Substitutions in a minibinder against a Cytophagales methionine sulfoxide reductase

The starting design is a 65-residue helical minibinder that meets its target, peptide-methionine (S)-S-oxide reductase from Cytophagales, through its first two helices and the loop between them. Structures and outcomes alike are computed, so every effect on binding is a prediction.

Target: MNIGLGGGCHWCTEGIFQSLKGVTKVDQGWISGEIPHENYSEAILIEFDENIISLDTIIEIHLLTHSSEAAHSFRNKYRSAIYFFDEEQFQSVTHILIKLSEKFKKKFITRAIRFKDFKLNKADQLDYFYTRPEAPFCETYIIPKIKMLINSHSDVINTKALNVIDNYC

Starting design: GPRILSPEEILSLFLEVKASFEDDGLSVSELEKLPEAMMAAAKRTKKTRKELVKMFREFIRRRRQ

Co-folded model of the target and the binder:
């Protein structure tokens, strides 16, 4: 299944989703959505195997790993969104967001937005976490989120992520 | 006295400064050096958020000249 994810720095989102079992492709860049969300906003496109990791788990991890309750003046560059491609996905995403809002007792600003276009980032800015895991940015903003997920979602953390955490801790 | 910015405040500052530029308008070097400079300044600062945003926008512009 393919979906888009936005809500924070696409380096962070890229690193998190590259760390998950069943996520087979992560393209990092910007997504334009259906009006009024047509401006390009930082995002990733992912492909994942629903038999290994569910859409429910994908959305939950996304909500837990970005500031999904916070509005700010520059949100149009970092829209909190799940980008869907068809009506079946729209219904699923909408249902899951409601269920997770009830589960966590939180009002998320994250919205289901119809996908329109994707712009890939420059090659030298792709795979940032797994190319430079020792960078101060990764140590401060990505590694702690992966450690949190190892504790809460250990069944979907891949071997690559475990190896980086072992070498870094 | 001077204050210490939290990692969350630094990330928010980084995202705000980054949003001031074209989507692909910053190099890898600029994107790496910006949060490092923010982390260094975060240990002791008397500047407001508005002053920090202005300072770090200028940090990028000066490096390009």
């Amino acid at each position: 299944m393919n979906i888009g994810l936005g809500g924070g720095c696409h380096w962070c989102t890229e690193g998190i989703f590259q760390s998950l079992k069943g996520v087979t492709k992560v393209d990092q860049g910007w997504i334009s959505g259906e009006i009024p969300h047509e401006n390009y906003s930082e995002a990733i496109l992912i492909e994942f195997d629903e038999n290994i990791i569910s859409l429910d788990t994908i959305i939950e991890i996304h909500l837990l790993t970005h500031s999904s309750e916070a509005a700010h003046s520059f949100r149009n560059k970092y829209r909190s969104a799940i980008y869907f491609f068809d009506e079946e996905q729209f219904q699923s995403v909408t249902h899951i967001l409601i269920k997770l809002s009830e589960k966590f007792k939180k009002k998320f600003i994250t919205r289901a937005i119809r996908f329109k276009d994707f712009k890939l980032n420059k090659a030298d800015q792709l795979d940032y976490f797994y190319t430079r895991p020792e960078a101060p940015f990764c140590e401060t903003y990505i590694i702690p989120k992966i450690k949190m997920l190892i504790n809460s979602h250990s069944d979907v953390i891949n071997t690559k992520a475990l190896n980086v955490i072992d070498n870094y801790c | 006295g001077p204050r210490i910015l939290s990692p969350e405040e630094i990330l928010s500052l980084f995202l705000e400064v980054k949003a001031s530029f074209e989507d692909d308008g910053l190099s890898v070097s600029e994107l790496e050096k910006l949060p490092e400079a923010m982390m260094a300044a975060a240990k002791r600062t008397k500047k407001t958020r508005k002053e920090l945003v202005k300072m770090f926008r200028e940090f990028i512009r000066r490096r390009r000249q």

Helix 1 lies against the target's Cys9, Phe74, Tyr78, Phe137 and Tyr141, and its Lys18 pairs with the target's Glu42. The loop passes the target's Trp30 and Lys122, and helix 2 covers the target's Trp11, Asp124, Gln125, Tyr128 and Arg132. All substitutions are in the binder, each set made on the best sequence so far, called the working design.

Trial 1. D23P/G25E/V28A changes Asp23, which touches the target's Trp30 and forms salt bridges with Lys77 and Lys119; Gly25, which has no steady partner; and Val28, which rests against Asp124 and Gln125. This variant is predicted to be a weaker binder than the starting design. Pro23 keeps only Trp30, Glu25 finds no partner, and Ala28 retains the valine's contacts. The binder's Glu32 also loses Tyr128, leaving no single clear cause.

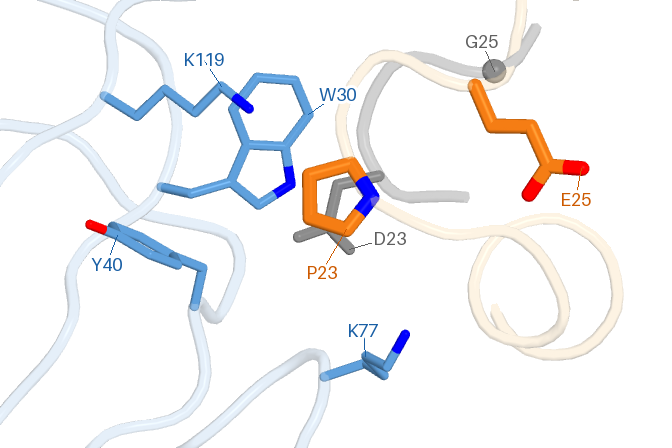
D23P and G25E near the target's Trp30, Tyr40, Lys77 and Lys119, with old side chains gray, new ones orange and target residues blue. Each close-up shows one of several predicted models, with close polar atoms joined by dashes; only those that persist from model to model count as bonds in the text.

Trial 2. A19G/D23P/P35H again replaces Asp23, along with Ala19, which touches the target's Lys77 and Tyr78, and Pro35, which touches Phe137. The combination improves predicted affinity and becomes the working design. Gly19 makes a backbone hydrogen bond to Tyr78, while Pro23 only grazes the target. His35 spreads over Pro136, Phe137 and Tyr141, hydrogen bonding to the tyrosine. A polar ring plausibly suits this aromatic patch, although its contribution is not isolated.

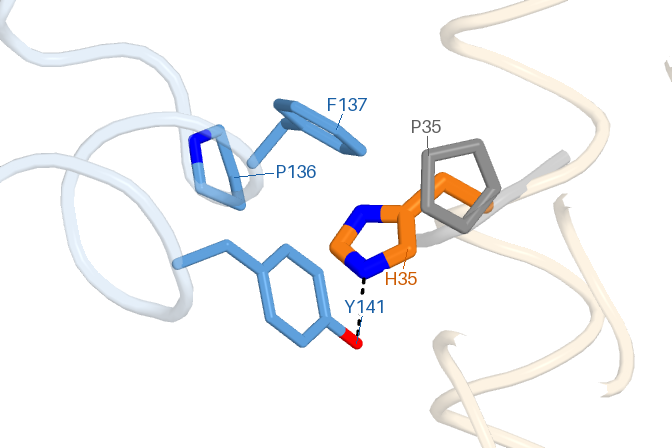
P35H beside the target's Pro136, Phe137 and Tyr141.

Trial 3. P7L/E16D/E32P replaces Pro7, whose backbone hydrogen bonds to the target's Tyr141; Glu16, which lies against Phe74; and Glu32, which hydrogen bonds to Tyr128 and pairs with Arg132. The modelled complex is probably far looser than that of the working design. No reliable binding arrangement emerges, so contacts cannot explain the result. Proline lacks a backbone NH and may disrupt helix 2.

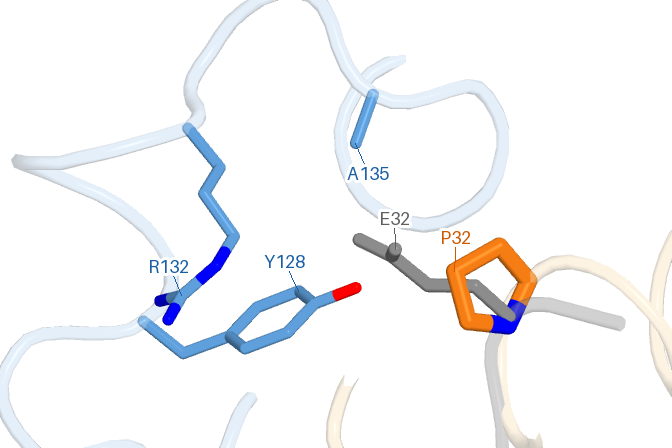
E32P beside the target's Tyr128, Arg132 and Ala135.

Trial 4. K18L/E22D/P23D alters Lys18, the salt-bridge partner of the target's Glu42; Glu22, which hydrogen bonds to Trp30 near Glu42; and the lightly engaged Pro23. The variant is expected to bind less strongly. Leu18 merely brushes Tyr78, Asp22 pairs with Lys77, and Asp23 has no steady partner. Leaving Glu42 without a polar partner at position 18 may cost more than the new salt bridge returns.

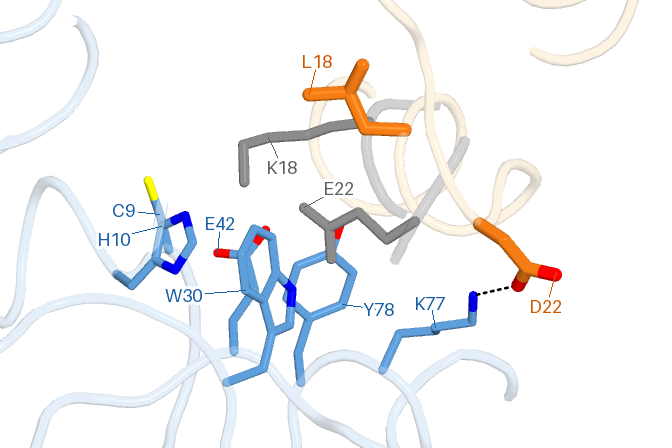
E22D and K18L among the target's His10, Trp30, Glu42, Lys77 and Tyr78.

Trial 5. L15M/D24G/V28A changes Leu15, which sits against the target's Cys9 and Tyr78; Asp24, which grazes Lys122; and Val28, beside Asp124 and Gln125. This variant is a stronger predicted binder and becomes the working design. Met15 adds Gly8 and Phe74 to the leucine's contacts, Gly24 makes a backbone hydrogen bond to Lys122, and Ala28 keeps Asp124. Flexible, unbranched methionine may fill this pocket better, though the three substitutions share the credit.

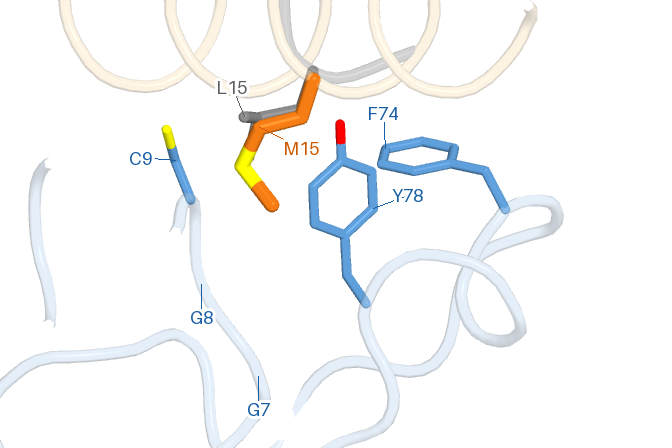
L15M among the target's Gly7, Gly8, Cys9, Phe74 and Tyr78.

Trial 6. M15Y/E16M/K18L replaces Met15 in that pocket, Glu16 against the target's Phe74, and Lys18, which now hydrogen bonds to His10 as well as pairing with Glu42. The set greatly weakens predicted affinity. The binder cannot be placed with confidence, so any reason is tentative: tyrosine may fit the pocket poorly, and leucine cannot supply the lysine's polar interactions.

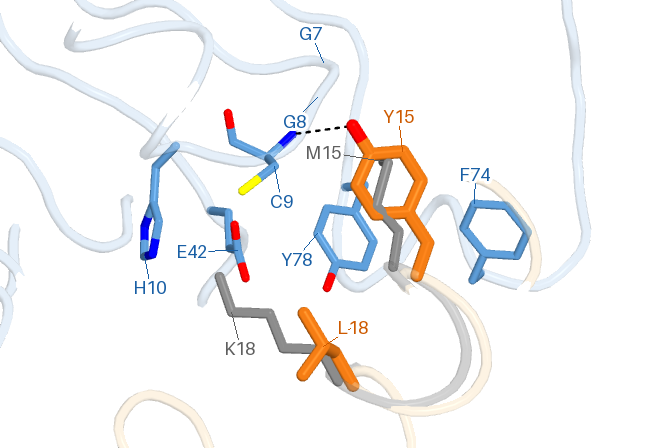
M15Y and K18L near the target's Cys9, His10, Glu42, Phe74 and Tyr78.

Trial 7. L11I/E32D/R49Q changes Leu11, which lies against the target's Phe137 and Tyr141; Glu32, the partner of Tyr128 and Arg132; and Arg49 in helix 3, which grazes Phe74. Predicted binding is probably much looser. Ile11 loses Phe137, Asp32 keeps the polar bonds but no longer rests against Tyr128, and Gln49 has no steady contact. Poorer coverage of the target's aromatic rings may contribute.

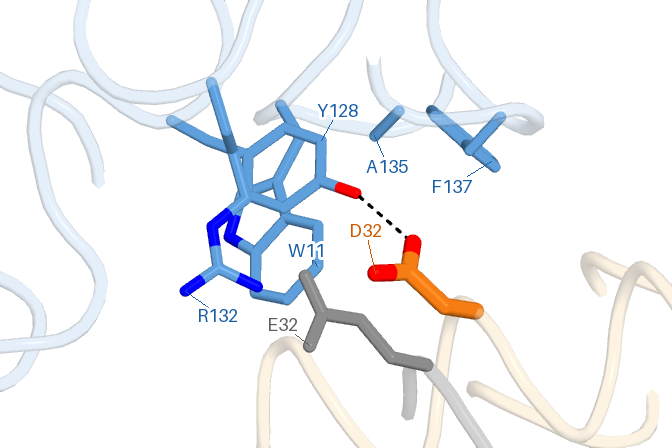
E32D near the target's Trp11, Tyr128, Arg132 and Phe137.

Trial 8. F14Y/M15A/K18M alters Phe14, against the target's Phe137; Met15, in the pocket at Cys9; and Lys18, the partner of His10 and Glu42. The variant is expected to bind far less strongly. Its position on the target is too uncertain to assign contacts. Alanine would leave the pocket largely empty, and methionine at position 18 offers Glu42 no charge or hydrogen-bond donor.

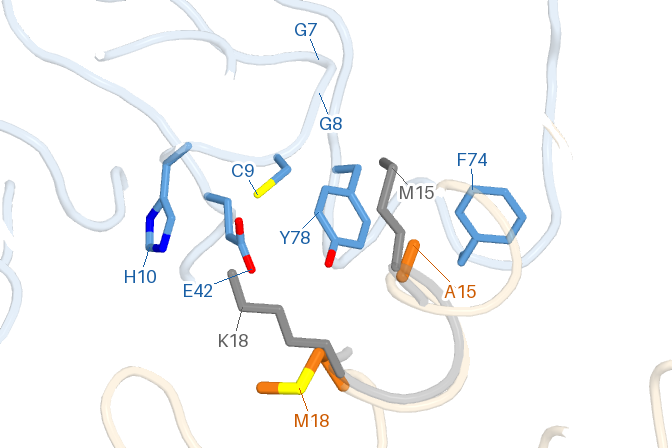
M15A and K18M near the target's Cys9, His10, Glu42, Phe74 and Tyr78.

Trial 9. F14E/A28L/L31M replaces Phe14, Ala28 and Leu31, which touch the target's Phe137, Asp124 and Trp11, respectively. This variant is a much weaker predicted binder than the working design. Glu14 leaves Phe137 and hydrogen bonds to Tyr141, Leu28 reaches Trp11 and Tyr128, and Met31 touches Trp11 and Phe137. The likeliest cost is exchanging an aromatic ring for a carboxylate on a hydrophobic face.

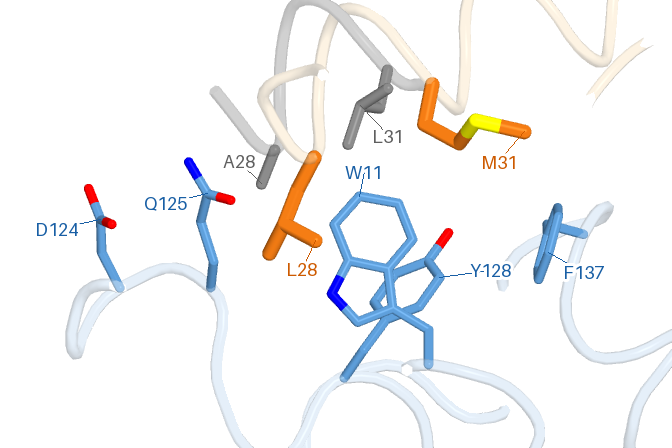
A28L and L31M near the target's Trp11, Asp124, Tyr128 and Phe137.

Trial 10. M15W/E16M/K18R changes the pocket residue Met15, Glu16 beside the target's Phe74, and Lys18 at His10 and Glu42. Together they sharply weaken predicted affinity. Trp15 loses Phe74, Met16 keeps it, and Arg18 retains the salt bridge but not His10. The binder's Gly19 and His35 also lose their hydrogen bonds, suggesting that the bulkier side chains shift how it sits.

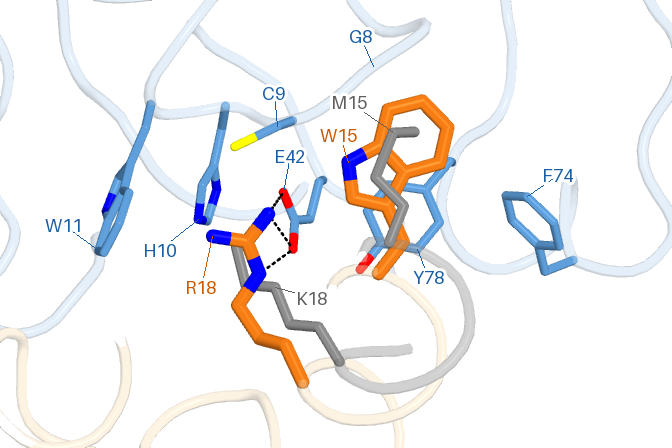
M15W and K18R near the target's Cys9, His10, Glu42, Phe74 and Tyr78.

Trial 11. K18Q/A28L/L31Q replaces Lys18, the partner of the target's His10 and Glu42; Ala28, at Asp124; and Leu31, at Trp11. Predicted binding is probably indistinguishable from that of the working design, which is kept. Gln18 hydrogen bonds to Glu42 and Tyr78, Leu28 adds Trp11, Gln125 and Tyr128, and Gln31 keeps Trp11 while hydrogen bonding to Gln125. A neutral donor may stand in for the lysine, or gains in helix 2 may offset its loss.

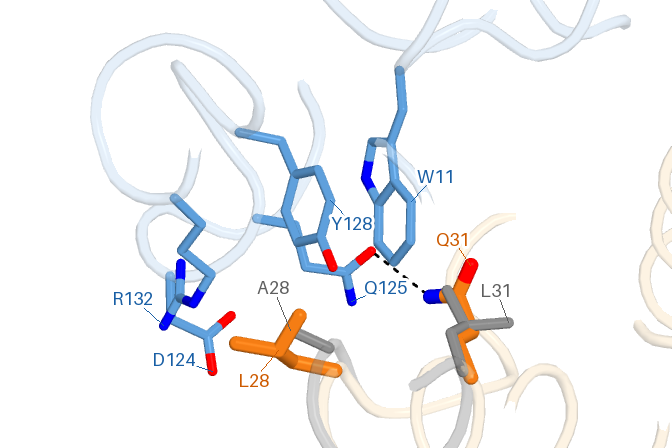
A28L and L31Q near the target's Trp11, Asp124, Gln125 and Tyr128.

Trial 12. M15E/G19V/E32M alters Met15 in the pocket, Gly19, whose backbone bonds to the target's Tyr78, and Glu32, at Tyr128 and Arg132. The variant is expected to bind much less strongly. Glu15 hydrogen bonds to the Cys9 backbone but loses Gly8. Val19 trades its backbone bond for contact with Phe74, Lys77 and Tyr78, and Met32 only rests against Tyr128. Burying a charge among aromatic rings is a plausible penalty.

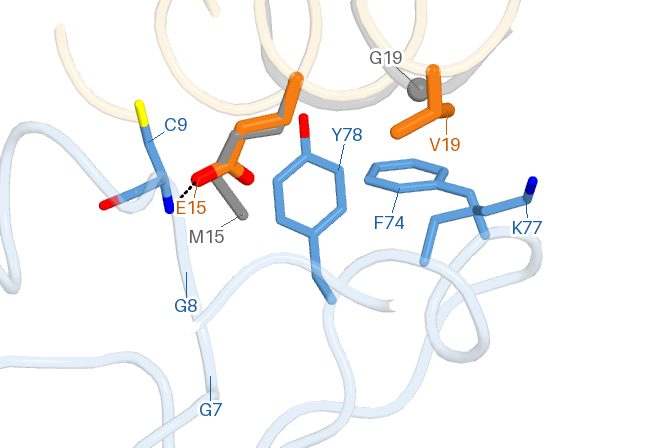
M15E and G19V near the target's Cys9, Phe74, Lys77 and Tyr78.

Trial 13. F14Y/A28S/E32K changes Phe14, against the target's Phe137; Ala28, against Asp124; and Glu32, bonded to Tyr128 and Arg132. This variant is predicted to be about as effective a binder as the working design, which stays. Tyr14 keeps Phe137, Ser28 hydrogen bonds to Asp124, and Lys32 has no steady contact. The salt bridge to Arg132 thus appears dispensable here, though the serine may compensate.

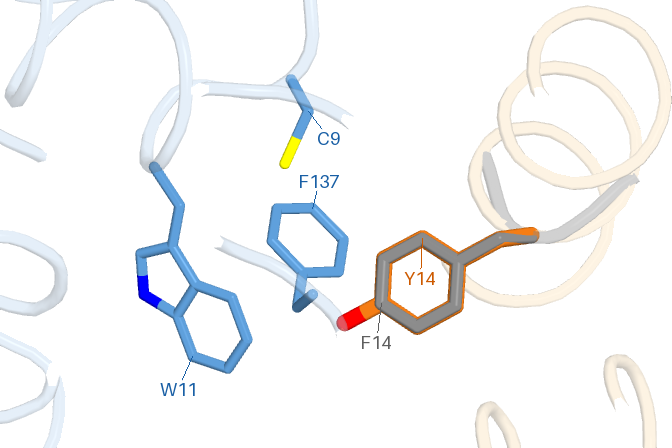
F14Y beside the target's Cys9, Trp11 and Phe137.

Trial 14. G24M/E32L/M39W replaces Gly24, whose backbone bonds to the target's Lys122; Glu32, at Tyr128 and Arg132; and Met39, which grazes Thr140. The set substantially lowers predicted affinity. Met24 keeps the backbone bond and adds Trp30 and Lys119, Leu32 and Trp39 only skim the target, and the binder's His35 loses Pro136. These contacts do not explain so large a drop, though the loop may need glycine's flexibility.

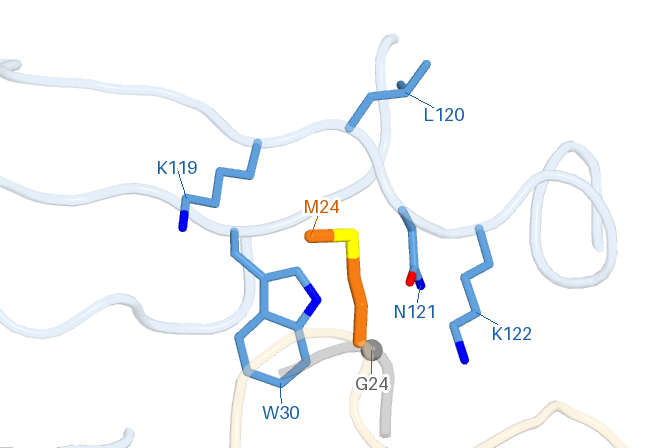
G24M near the target's Trp30, Lys119 and Lys122.

Trial 15. M15Y/E32D/H35I alters Met15 in the pocket, Glu32 at the target's Tyr128 and Arg132, and His35, which spans Pro136, Phe137 and Tyr141. The modelled complex is probably far looser. Tyr15 keeps the pocket contacts and hydrogen bonds to the Cys9 backbone, Asp32 retains only its polar bonds, and Ile35 touches just Phe137. Losing the histidine's reach may matter, as may the bulk of tyrosine.

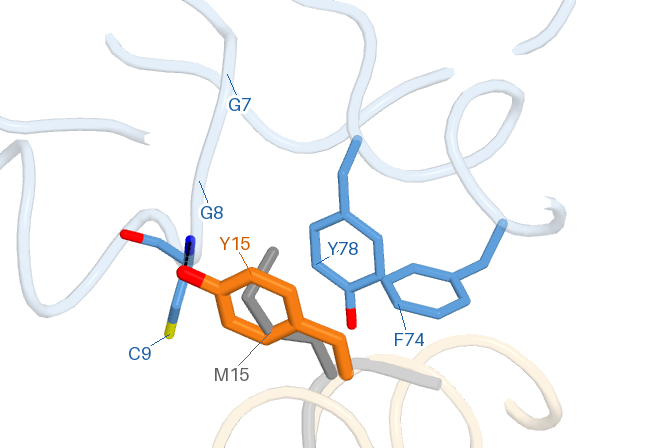
M15Y among the target's Gly7, Gly8, Cys9, Phe74 and Tyr78.

Trial 16. I10M/K18Q/E32H changes Ile10, which grazes the target's Tyr141; Lys18, at His10 and Glu42; and Glu32, at Tyr128 and Arg132. The variant is expected to bind less strongly. Met10 settles against Tyr141, Gln18 hydrogen bonds to Glu42 and Tyr78, and His32 touches Trp11 and hydrogen bonds to Tyr128 and Arg132. Giving up both salt bridges may outweigh these gains, although each was lost separately in trials 11 and 13 without a predicted net cost.

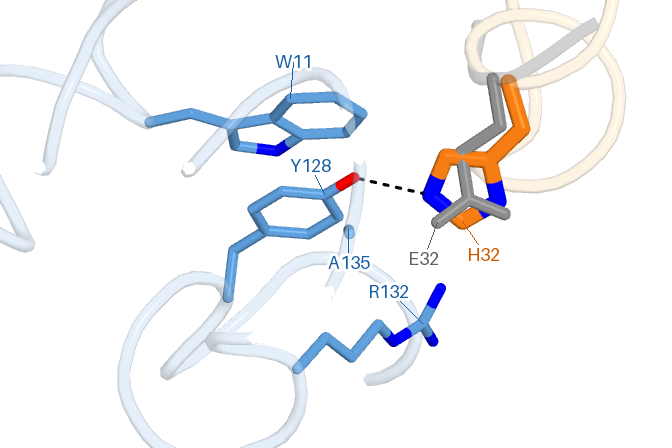
E32H near the target's Trp11, Tyr128 and Arg132.

Trial 17. P7A/F21G/A28L replaces Pro7, now only brushing the target's Thr140 and Tyr141; Phe21, which brushes Lys77; and Ala28, against Asp124. This variant is predicted to bind about as well as the working design and is not carried forward. Ala7 remains peripheral, Gly21 makes a backbone hydrogen bond to Lys77, and Leu28 again adds Trp11, Gln125 and Tyr128. Position 28 seems to have room for a larger side chain without clearly profiting from one.

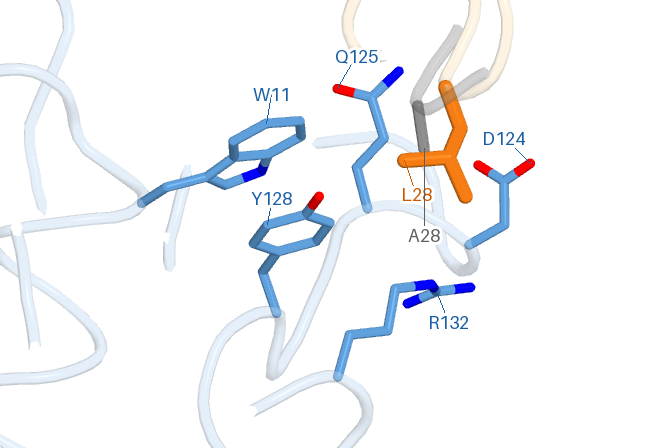
A28L near the target's Trp11, Asp124, Gln125 and Tyr128.

Trial 18. M15T/G24A/L31Q changes Met15 in the pocket, Gly24 at the target's Lys122, and Leu31 at Trp11. The combination greatly weakens predicted affinity. Thr15 touches only Tyr78, Ala24 keeps the backbone bond, and Gln31 behaves as in trial 11. The binder's Gly19 also loses Tyr78, and its Pro23 loses Trp30. Short, branched threonine probably underfills the pocket, though removing the loop glycine may contribute.

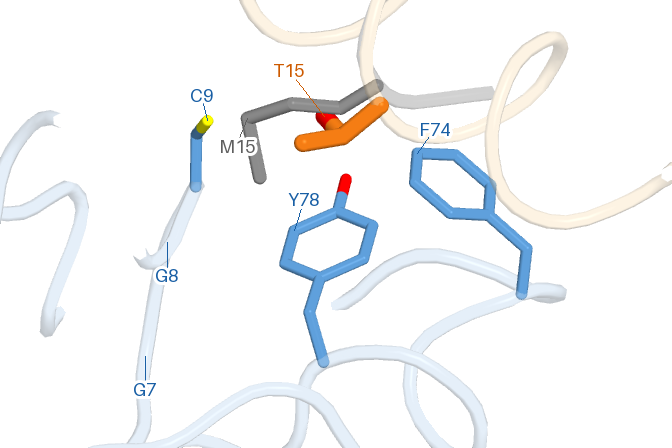
M15T among the target's Gly7, Gly8, Cys9, Phe74 and Tyr78.

The best design overall is that of trial 5, carrying L15M/A19G/D23P/D24G/V28A/P35H. It is predicted to bind far better than the starting design, with a confidently modelled interface.

Final design: GPRILSPEEILSLFMEVKGSFEPGGLSASELEKLHEAMMAAAKRTKKTRKELVKMFREFIRRRRQ

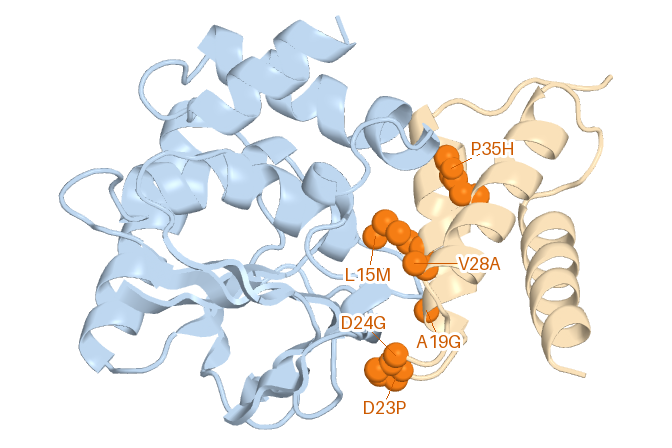
The final complex, with the target pale blue, the binder pale orange and side chains that differ from the start as orange spheres.

Because substitutions always came in groups, the preferences of this target are inferences. The predictions favor a flexible hydrophobic side chain, methionine, at binder position 15, filling the pocket formed by the target's Gly8, Cys9, Phe74 and Tyr78. Every variant with a small, acidic or aromatic residue there fares far worse. Over the target's Phe137 and Tyr141, they favor leucine at binder position 11, an aromatic ring rather than an acid at 14, and histidine at 35.

At binder position 18, the predictions favor lysine facing the target's His10 and Glu42, with glutamine sometimes tolerated and hydrophobic residues best avoided. Glycines at 19 and 24 accompany backbone hydrogen bonds to the target's Tyr78 and Lys122, and are worth keeping. In helix 2, position 28 accepts alanine, serine or leucine, and 31 covers the target's Trp11 with leucine or, in one combination, glutamine. Glutamate at 32 suits the target's Tyr128 and Arg132. Its salt bridge appears optional, but proline, aspartate and hydrophobic replacements there all belong to variants with much weaker predicted binding.